# Designing a minibinder against peptide methionine sulfoxide reductase MsrB

The target is peptide methionine sulfoxide reductase MsrB.

Target sequence: MEDKIIRSEEEWKKILTPEQYRVLRQKGTERAYTGEYWNHFEEGVYKCAGCGAELFSSDTKFDSHCGWPSYFTPLAGDRVIYKEDRSFGMIRTEVLCAKCGGHLGHVFDDGPEPTGLRYCINSVSLIFEKRPKK

Starting binder sequence: SLEEFFDRLYDILKKSKSFREFLKKLNRLFYKIVYKYGLEEFLEGVPQPLSYRDLFKIVFIKFIPYLYRKFFQ

Predicted complex (target, then binder):
């Protein structure tokens, strides 16, 4: 990603709401079943709330019953980056916005076809843009 | 209560057509019980989100003993 966004944490605090900052920059997690998008299935694109990068399409969103918005793949392979997370004696894969490095959530291998993946993403890390097309 | 959790757990076990379906329903039941009985303190010691498999382990290894301590201690 040649066009990454780099901002100081002080600047991020001015741009983001406290909850967005807690999740995107401090790696917090919204409570299950409380976010805006866990039960949201309109046609459009989910963008990074920090930088506006397009991350997930509604076409890949599915009902995971996990309490967070879930996708079986991102819009493109270069939109997210991954980090190993060994918290609590468990191994998880953290998913971050490739453009600004904001924390999005985690990905698991217990998802549906075609990928078998479940990107479990915080609603607070996302902003939906309606694109009623087709 | 503990009785409600086990009653619903038994119901999910009987009604689920696959282990994967059971795990999804278990995940939802877990959060319903946590929020209904104000047990959010339990979540502070558990990573979120989890794989379905890890949630299953957390429920049986940690959450059920926690419920016993909470309601019988």
């Amino acid at each position: 990603m040649e066009d990454k966004i780099i901002r100081s944490e002080e600047e991020w605090k001015k741009i983001l709401t406290p909850e967005q900052y807690r999740v995107l920059r401090q790696k917090g997690t919204e409570r299950a079943y409380t976010g805006e998008y866990w039960n949201h299935f309109e046609e459009g694109v989910y963008k990074c709330a920090g930088c506006g990068a397009e991350l997930f399409s509604s076409d890949t969103k599915f009902d995971s019953h996990c309490g967070w918005p879930s996708y079986f793949t991102p819009l493109a392979g270069d939109r997210v980056i991954y980090k190993e997370d060994r918290s609590f004696g468990m191994i998880r894969t953290e998913v971050l916005c490739a453009k600004c490095g904001g924390h999005l959530g985690h990905v698991f291998d217990d998802g549906p076809e075609p990928t078998g993946l479940r990107y479990c993403i915080n609603s607070v890390s996302l902003i939906f843009e309606k694109r009623p097309k087709k | 209560s503990l009785e409600e959790f086990f009653d619903r757990l038994y119901d999910i076990l009987k009604k689920s057509k696959s282990f994967r379906e059971f795990l999804k329903k278990l995940n939802r039941l877990f959060y319903k019980i946590v929020y209904k009985y104000g047990l959010e303190e339990f979540l502070e010691g558990v990573p979120q989100p989890l794989s379905y498999r890890d949630l299953f382990k957390i429920v049986f290894i940690k959450f059920i003993p926690y419920l016993y301590r909470k309601f019988f201690q």

All structures and effects on binding described here come from computational prediction, and none has been measured in a laboratory.

## Step 1: Q48N and P49W

Changing two neighbouring binder loop residues, Q48N and P49W, gives a large predicted loss. In the starting design, Pro49 nestles among the target's Trp68, His106, Phe108 and Cys120, and its backbone hydrogen-bonds to target Arg92. Binder Gln48 rests against Trp68 and makes backbone hydrogen bonds to target Thr29 and Arg92.

The variant cannot be placed reliably on the target. Tryptophan may be too bulky for the space proline fills, though Q48N could also contribute. The starting design remains the running best.

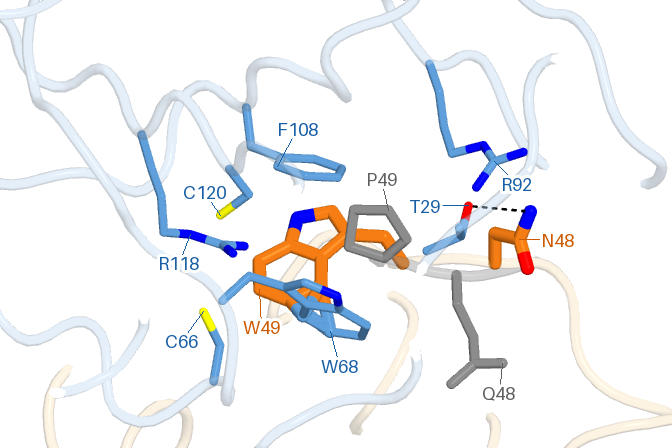
P49W and Q48N, with old side chains in gray, new ones in orange, and target residues including Thr29, Trp68, Arg92 and Phe108 in blue. Each close-up shows one of several predicted models, with close polar atoms joined by dashes; the text follows the consensus of the predictions, so the two can differ.

## Step 2: R20L, Y31L and E44I

With R20L, Y31L and E44I, the modelled interface deteriorates. In the binder's second helix, Arg20 hydrogen-bonds to the backbone of target Asp110, which a leucine side chain cannot do. Binder Tyr31 lies against target Ala32 and Tyr33, whereas Leu31 reaches only Tyr33. In the third helix, Ile44 gives up a faint contact with target Phe88. Any of these losses could matter, and the changes are dropped.

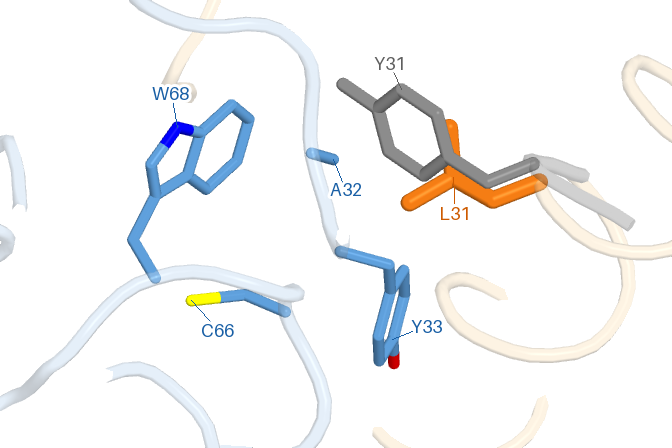
Y31L beside target Ala32, Tyr33, Cys66 and Trp68.

## Step 3: Y31L, V46I and L50V

Combining Y31L with the loop changes V46I and L50V is predicted to weaken binding. This time Leu31 keeps both target Ala32 and Tyr33, and Ile46, like valine, only grazes target Phe88. Val50 retains the backbone hydrogen bond to target Arg118 but loses leucine's contact with target Met90, plausibly because it is shorter. A new salt bridge from binder Glu44 to target Arg31 does not rescue the variant, which is set aside.

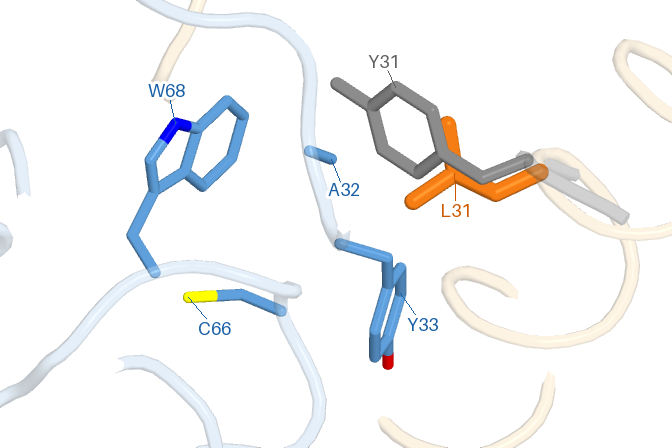
Y31L with the target's Ala32, Tyr33, Cys66 and Trp68.

## Step 4: N27V, P47W and P49V

N27V, P47W and P49V bring a large predicted loss. Binder Asn27 had hydrogen-bonded to the backbone of target His65, Pro47 had leaned on target Phe88 and Met90, and Pro49 had occupied the aromatic pocket around target Trp68. No dependable bound arrangement emerges, so the new contacts are unknown. Proline restricts backbone motion, and removing both may loosen the loop. The starting design stays.

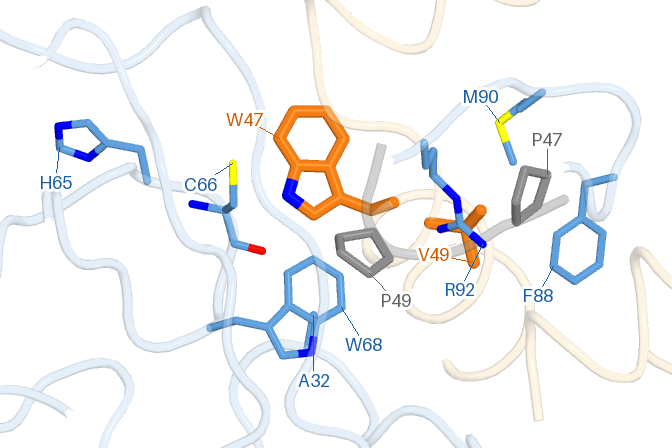
P49V and P47W among target residues including Trp68, Phe88, Met90 and Arg92.

## Step 5: Q48S, P49W and Y52W

Under Q48S, P49W and Y52W, the modelled interface deteriorates sharply. Besides the loop, this step alters Tyr52 in the binder's fourth helix, which contacts target Ser64, Asp110 and Arg118. Again the binder's placement is too uncertain to read new contacts. Sharing P49W with step 1 makes crowding at position 49 a reasonable suspect, although an unproven one. Nothing is kept.

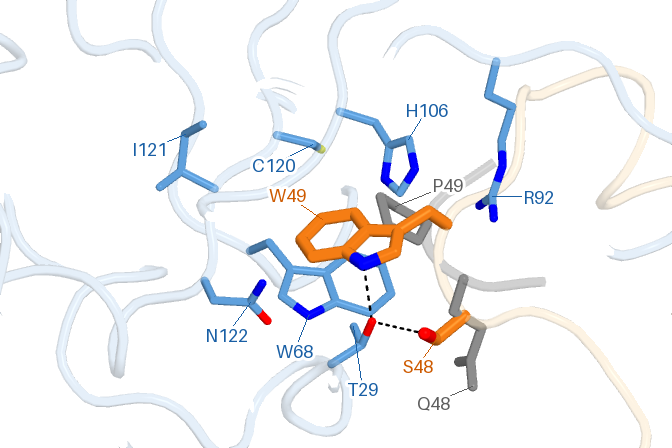
P49W and Q48S with target residues including Thr29, Trp68, His106 and Cys120.

## Step 6: L2K and E40D

L2K and E40D yield a predicted gain. Glu40, in the binder's third helix, simply rests against target Arg31, while Asp40 forms a salt bridge with it. Binder Tyr35 also comes into contact with that arginine. The shorter acid may position its charge better. Binder position 2 has no lasting target contact before or after, but an indirect contribution cannot be excluded. Both changes enter the running best.

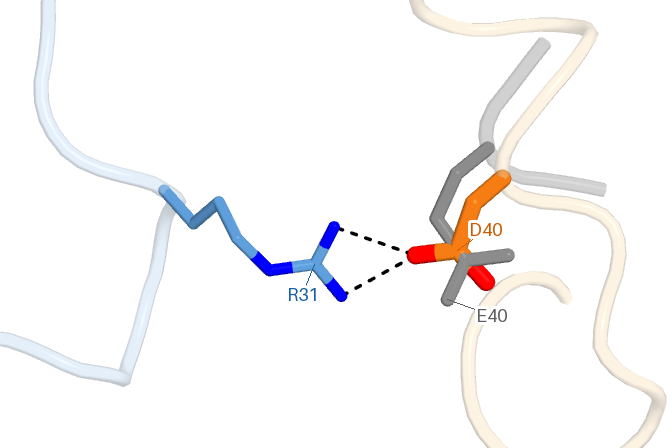
E40D next to target Arg31.

## Step 7: V46Y and P49N

The pair V46Y and P49N is predicted to weaken binding. Asn49 keeps the backbone bond to target Arg92 and adds a hydrogen bond to target His106, but loses proline's contacts with target Trp68 and Phe108. Tyr46 still only skims target Phe88.

Elsewhere, binder Tyr31 reaches Trp68, while hydrogen bonds from binder Asn27 to target His65 and binder Gln48 to target Thr29 disappear. A polar bond seems a poor exchange for proline's fit against aromatic rings. Neither change is retained.

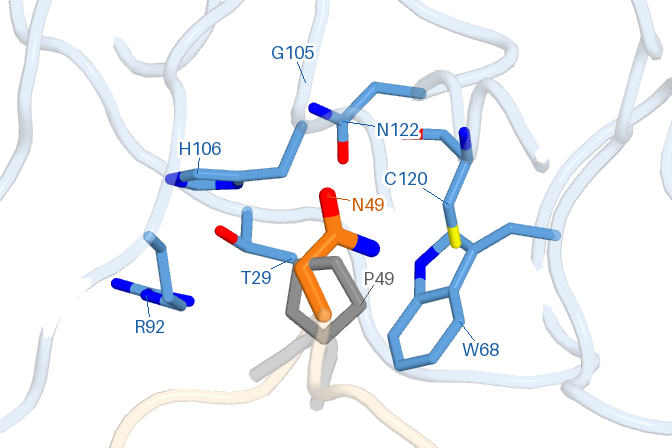
P49N amid target residues including Trp68, Arg92, His106 and Cys120.

## Step 8: E3S, S18K and G45K

With E3S, S18K and G45K, the modelled interface improves. Binder positions 3 and 18 make no persistent target contact, and Lys45, like glycine, merely brushes target Phe88. Binder Arg28 gains contact with target Tyr33, while Arg20 loses its bond to target Asp110 and Leu50 leaves target Met90.

These contacts do not explain the gain. Replacing glycine might steady the third helix, or the added positive charge might help. All three changes are carried forward.

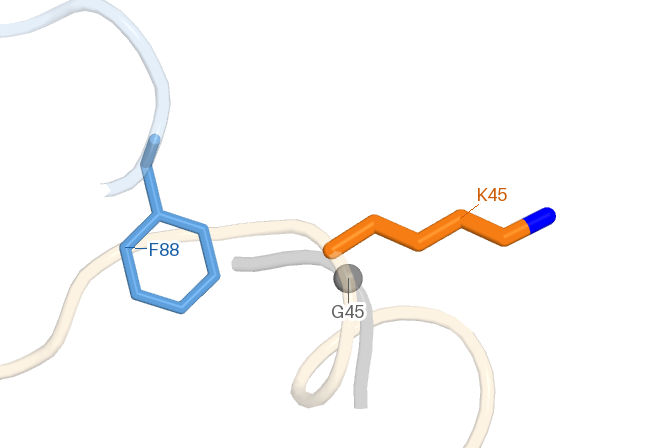
G45K beside target Phe88.

## Step 9: K45E, P49D and L50F

K45E, P49D and L50F produce a predicted loss. Asp49 forms a salt bridge with target Arg92 and a hydrogen bond to target His106, yet gives up target Phe108 and Cys120. Neighbouring binder Gln48 loses its backbone bonds to target Thr29 and Arg92. Glu45 and Phe50 make the same contacts as their predecessors. The new charge pair may come at the cost of the loop's alignment, and the step 8 design stays.

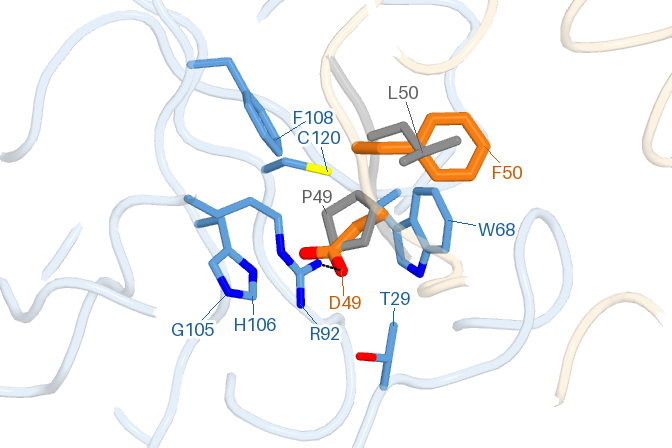
P49D and L50F with target residues including Trp68, Arg92, His106 and Phe108.

## Step 10: N27M, R28I and Y31W

After N27M, R28I and Y31W, all in the second helix, the modelled interface deteriorates. In the running best, Asn27 hydrogen-bonds to target Tyr33 and the backbones of target His65 and Cys66; methionine keeps only nonpolar contact with Cys66. Ile28 touches His65 instead of Tyr33, and Trp31 adds target Trp68.

Other contacts appear, but binder Gln48 loses its bond to target Arg92, while binder Tyr52 and Ile58 part from target Arg118 and Met90, respectively. The more hydrophobic helix face may shift the whole binder. The changes are discarded.

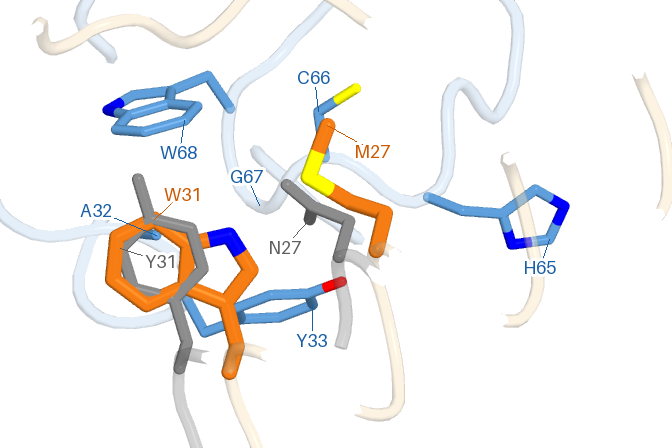
Y31W and N27M with target residues including Tyr33, His65, Cys66 and Trp68.

## Step 11: V46Y, P49K and L50F

Together, V46Y, P49K and L50F are predicted to weaken binding. Lys49 still touches target Trp68 and Cys120 and gains a hydrogen bond to target Asn122, but loses target His106 and Phe108. Contacts at binder positions 46 and 50 are unchanged. As in step 9, binder Gln48 loses its backbone bonds, which suggests that proline also holds its neighbour in place. The running best stands.

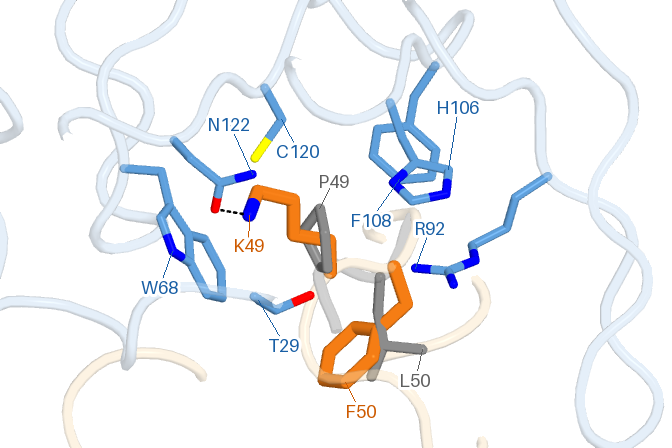
P49K and L50F with target residues including Trp68, His106, Phe108 and Asn122.

## Step 12: R28A and Y52N

R28A and Y52N leave predicted binding about the same. Ala28 scarcely reaches target Tyr33. Asn52 loses tyrosine's hydrogen bond to the backbone of target Ser64 and its contact with target Arg118, but still lies against target Asp110 and bonds to it through its own backbone. The lost side-chain contacts therefore appear dispensable. Without a gain, neither change is adopted.

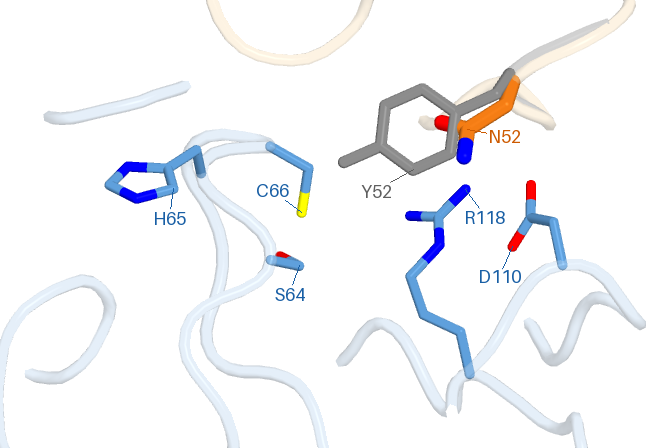
Y52N with target residues including Ser64, Asp110 and Arg118.

## Step 13: D40E, K45R and Y52H

The changes D40E, K45R and Y52H are roughly neutral in the prediction. Glu40 trades the salt bridge with target Arg31 for simple contact, and Arg45 remains marginal to target Phe88. His52 behaves like Asn52, keeping only the interactions with target Asp110. This supports the idea that backbone placement matters more than the tyrosine ring here. The running best is unchanged.

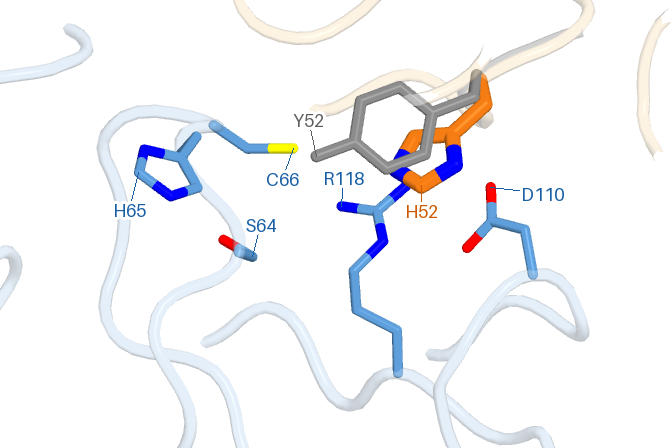
Y52H beside target Ser64, His65, Cys66, Asp110 and Arg118.

## Step 14: N27D and R28E

With N27D and R28E, the modelled interface holds about level. Asp27 stays against target Cys66 but loses asparagine's hydrogen bonds, consistent with a carboxylate's lack of a donor. Glu28 moves from target Tyr33 to hydrogen-bond with target His65, and binder Tyr35 settles against target Ala32. Gains and losses may cancel, and the changes are not kept.

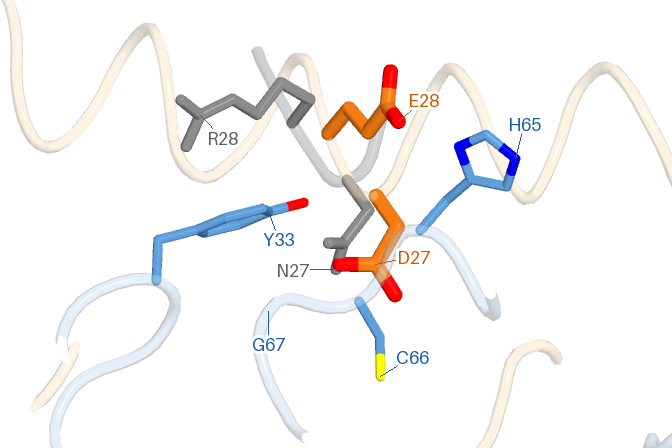
N27D and R28E with target Tyr33, His65, Cys66 and Gly67.

## Step 15: K24T, V46M and Q48H

K24T, V46M and Q48H result in a predicted loss. Thr24 still meets target His65, Met46 stays at the fringe of target Phe88, and His48 reproduces glutamine's contacts with target Thr29, Trp68 and Arg92. Binder Leu50 even regains target Met90. The contacts offer no explanation for the loss, and the variant is dropped.

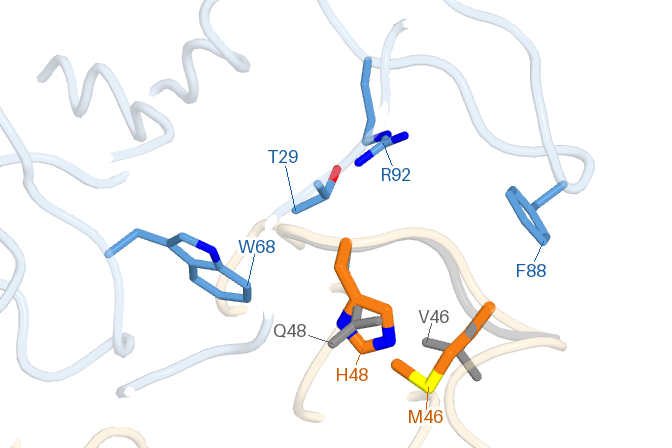
Q48H and V46M with target Thr29, Trp68, Phe88 and Arg92.

## Step 16: D40E, K45N and V46I

D40E, K45N and V46I make little difference to predicted binding. Asn45 and Ile46 remain in glancing contact with target Phe88. Here Glu40 does form the salt bridge with target Arg31, so either acid can reach it. With step 13, this cautions against crediting the earlier gains to Asp40 or Lys45 specifically. The running best is retained.

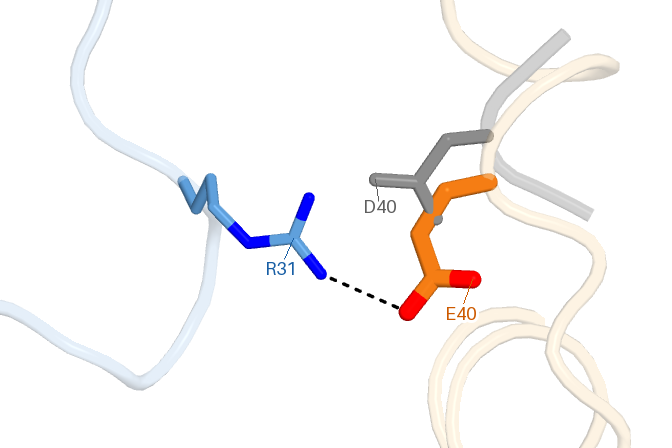
D40E beside target Arg31.

## What this target wants from a binder

The overall best is the step 8 design, carrying L2K, E3S, S18K, E40D and G45K. It shows a large predicted gain over the start, and its interface is modelled with confidence.

Final binder sequence: SKSEFFDRLYDILKKSKKFREFLKKLNRLFYKIVYKYGLDEFLEKVPQPLSYRDLFKIVFIKFIPYLYRKFFQ

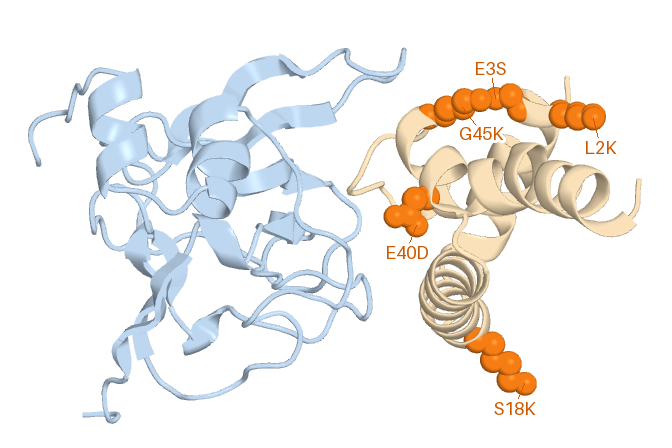
The final complex, with the target in pale blue, the binder in pale orange, and side chains that differ from the start as orange spheres.

Above all, the predictions favor preserving the binder loop from Pro47 to Ser51. Compact, nonpolar Pro49 fits among target Trp68, His106, Phe108 and Cys120, with Gln48 alongside, while the loop backbone bonds to target Thr29, Arg92 and Arg118. Binder Pro47 covers target Phe88 and Met90, joined at Met90 by binder Asp54 and Ile58. Every variant replacing Pro49 fares worse, whether the replacement is bulky, branched, polar or charged, although each carries other changes too.

Along the binder's helices, the predictions favor a small polar residue at 27 near target Cys66, tyrosine at 31 against target Ala32 and Tyr33, and an acid at 40 facing target Arg31, which binder Tyr35 also touches. Position 52 accepts tyrosine, histidine or asparagine, each keeping the backbone bond to target Asp110. Positions 28 and 45 also tolerate varied side chains.

The predictions disfavor hydrophobic replacements for the second helix's polar contacts, and combinations that alter Gln48 or Leu50. New side-chain contacts appear to be of little help when they cost the loop its backbone hydrogen bonds.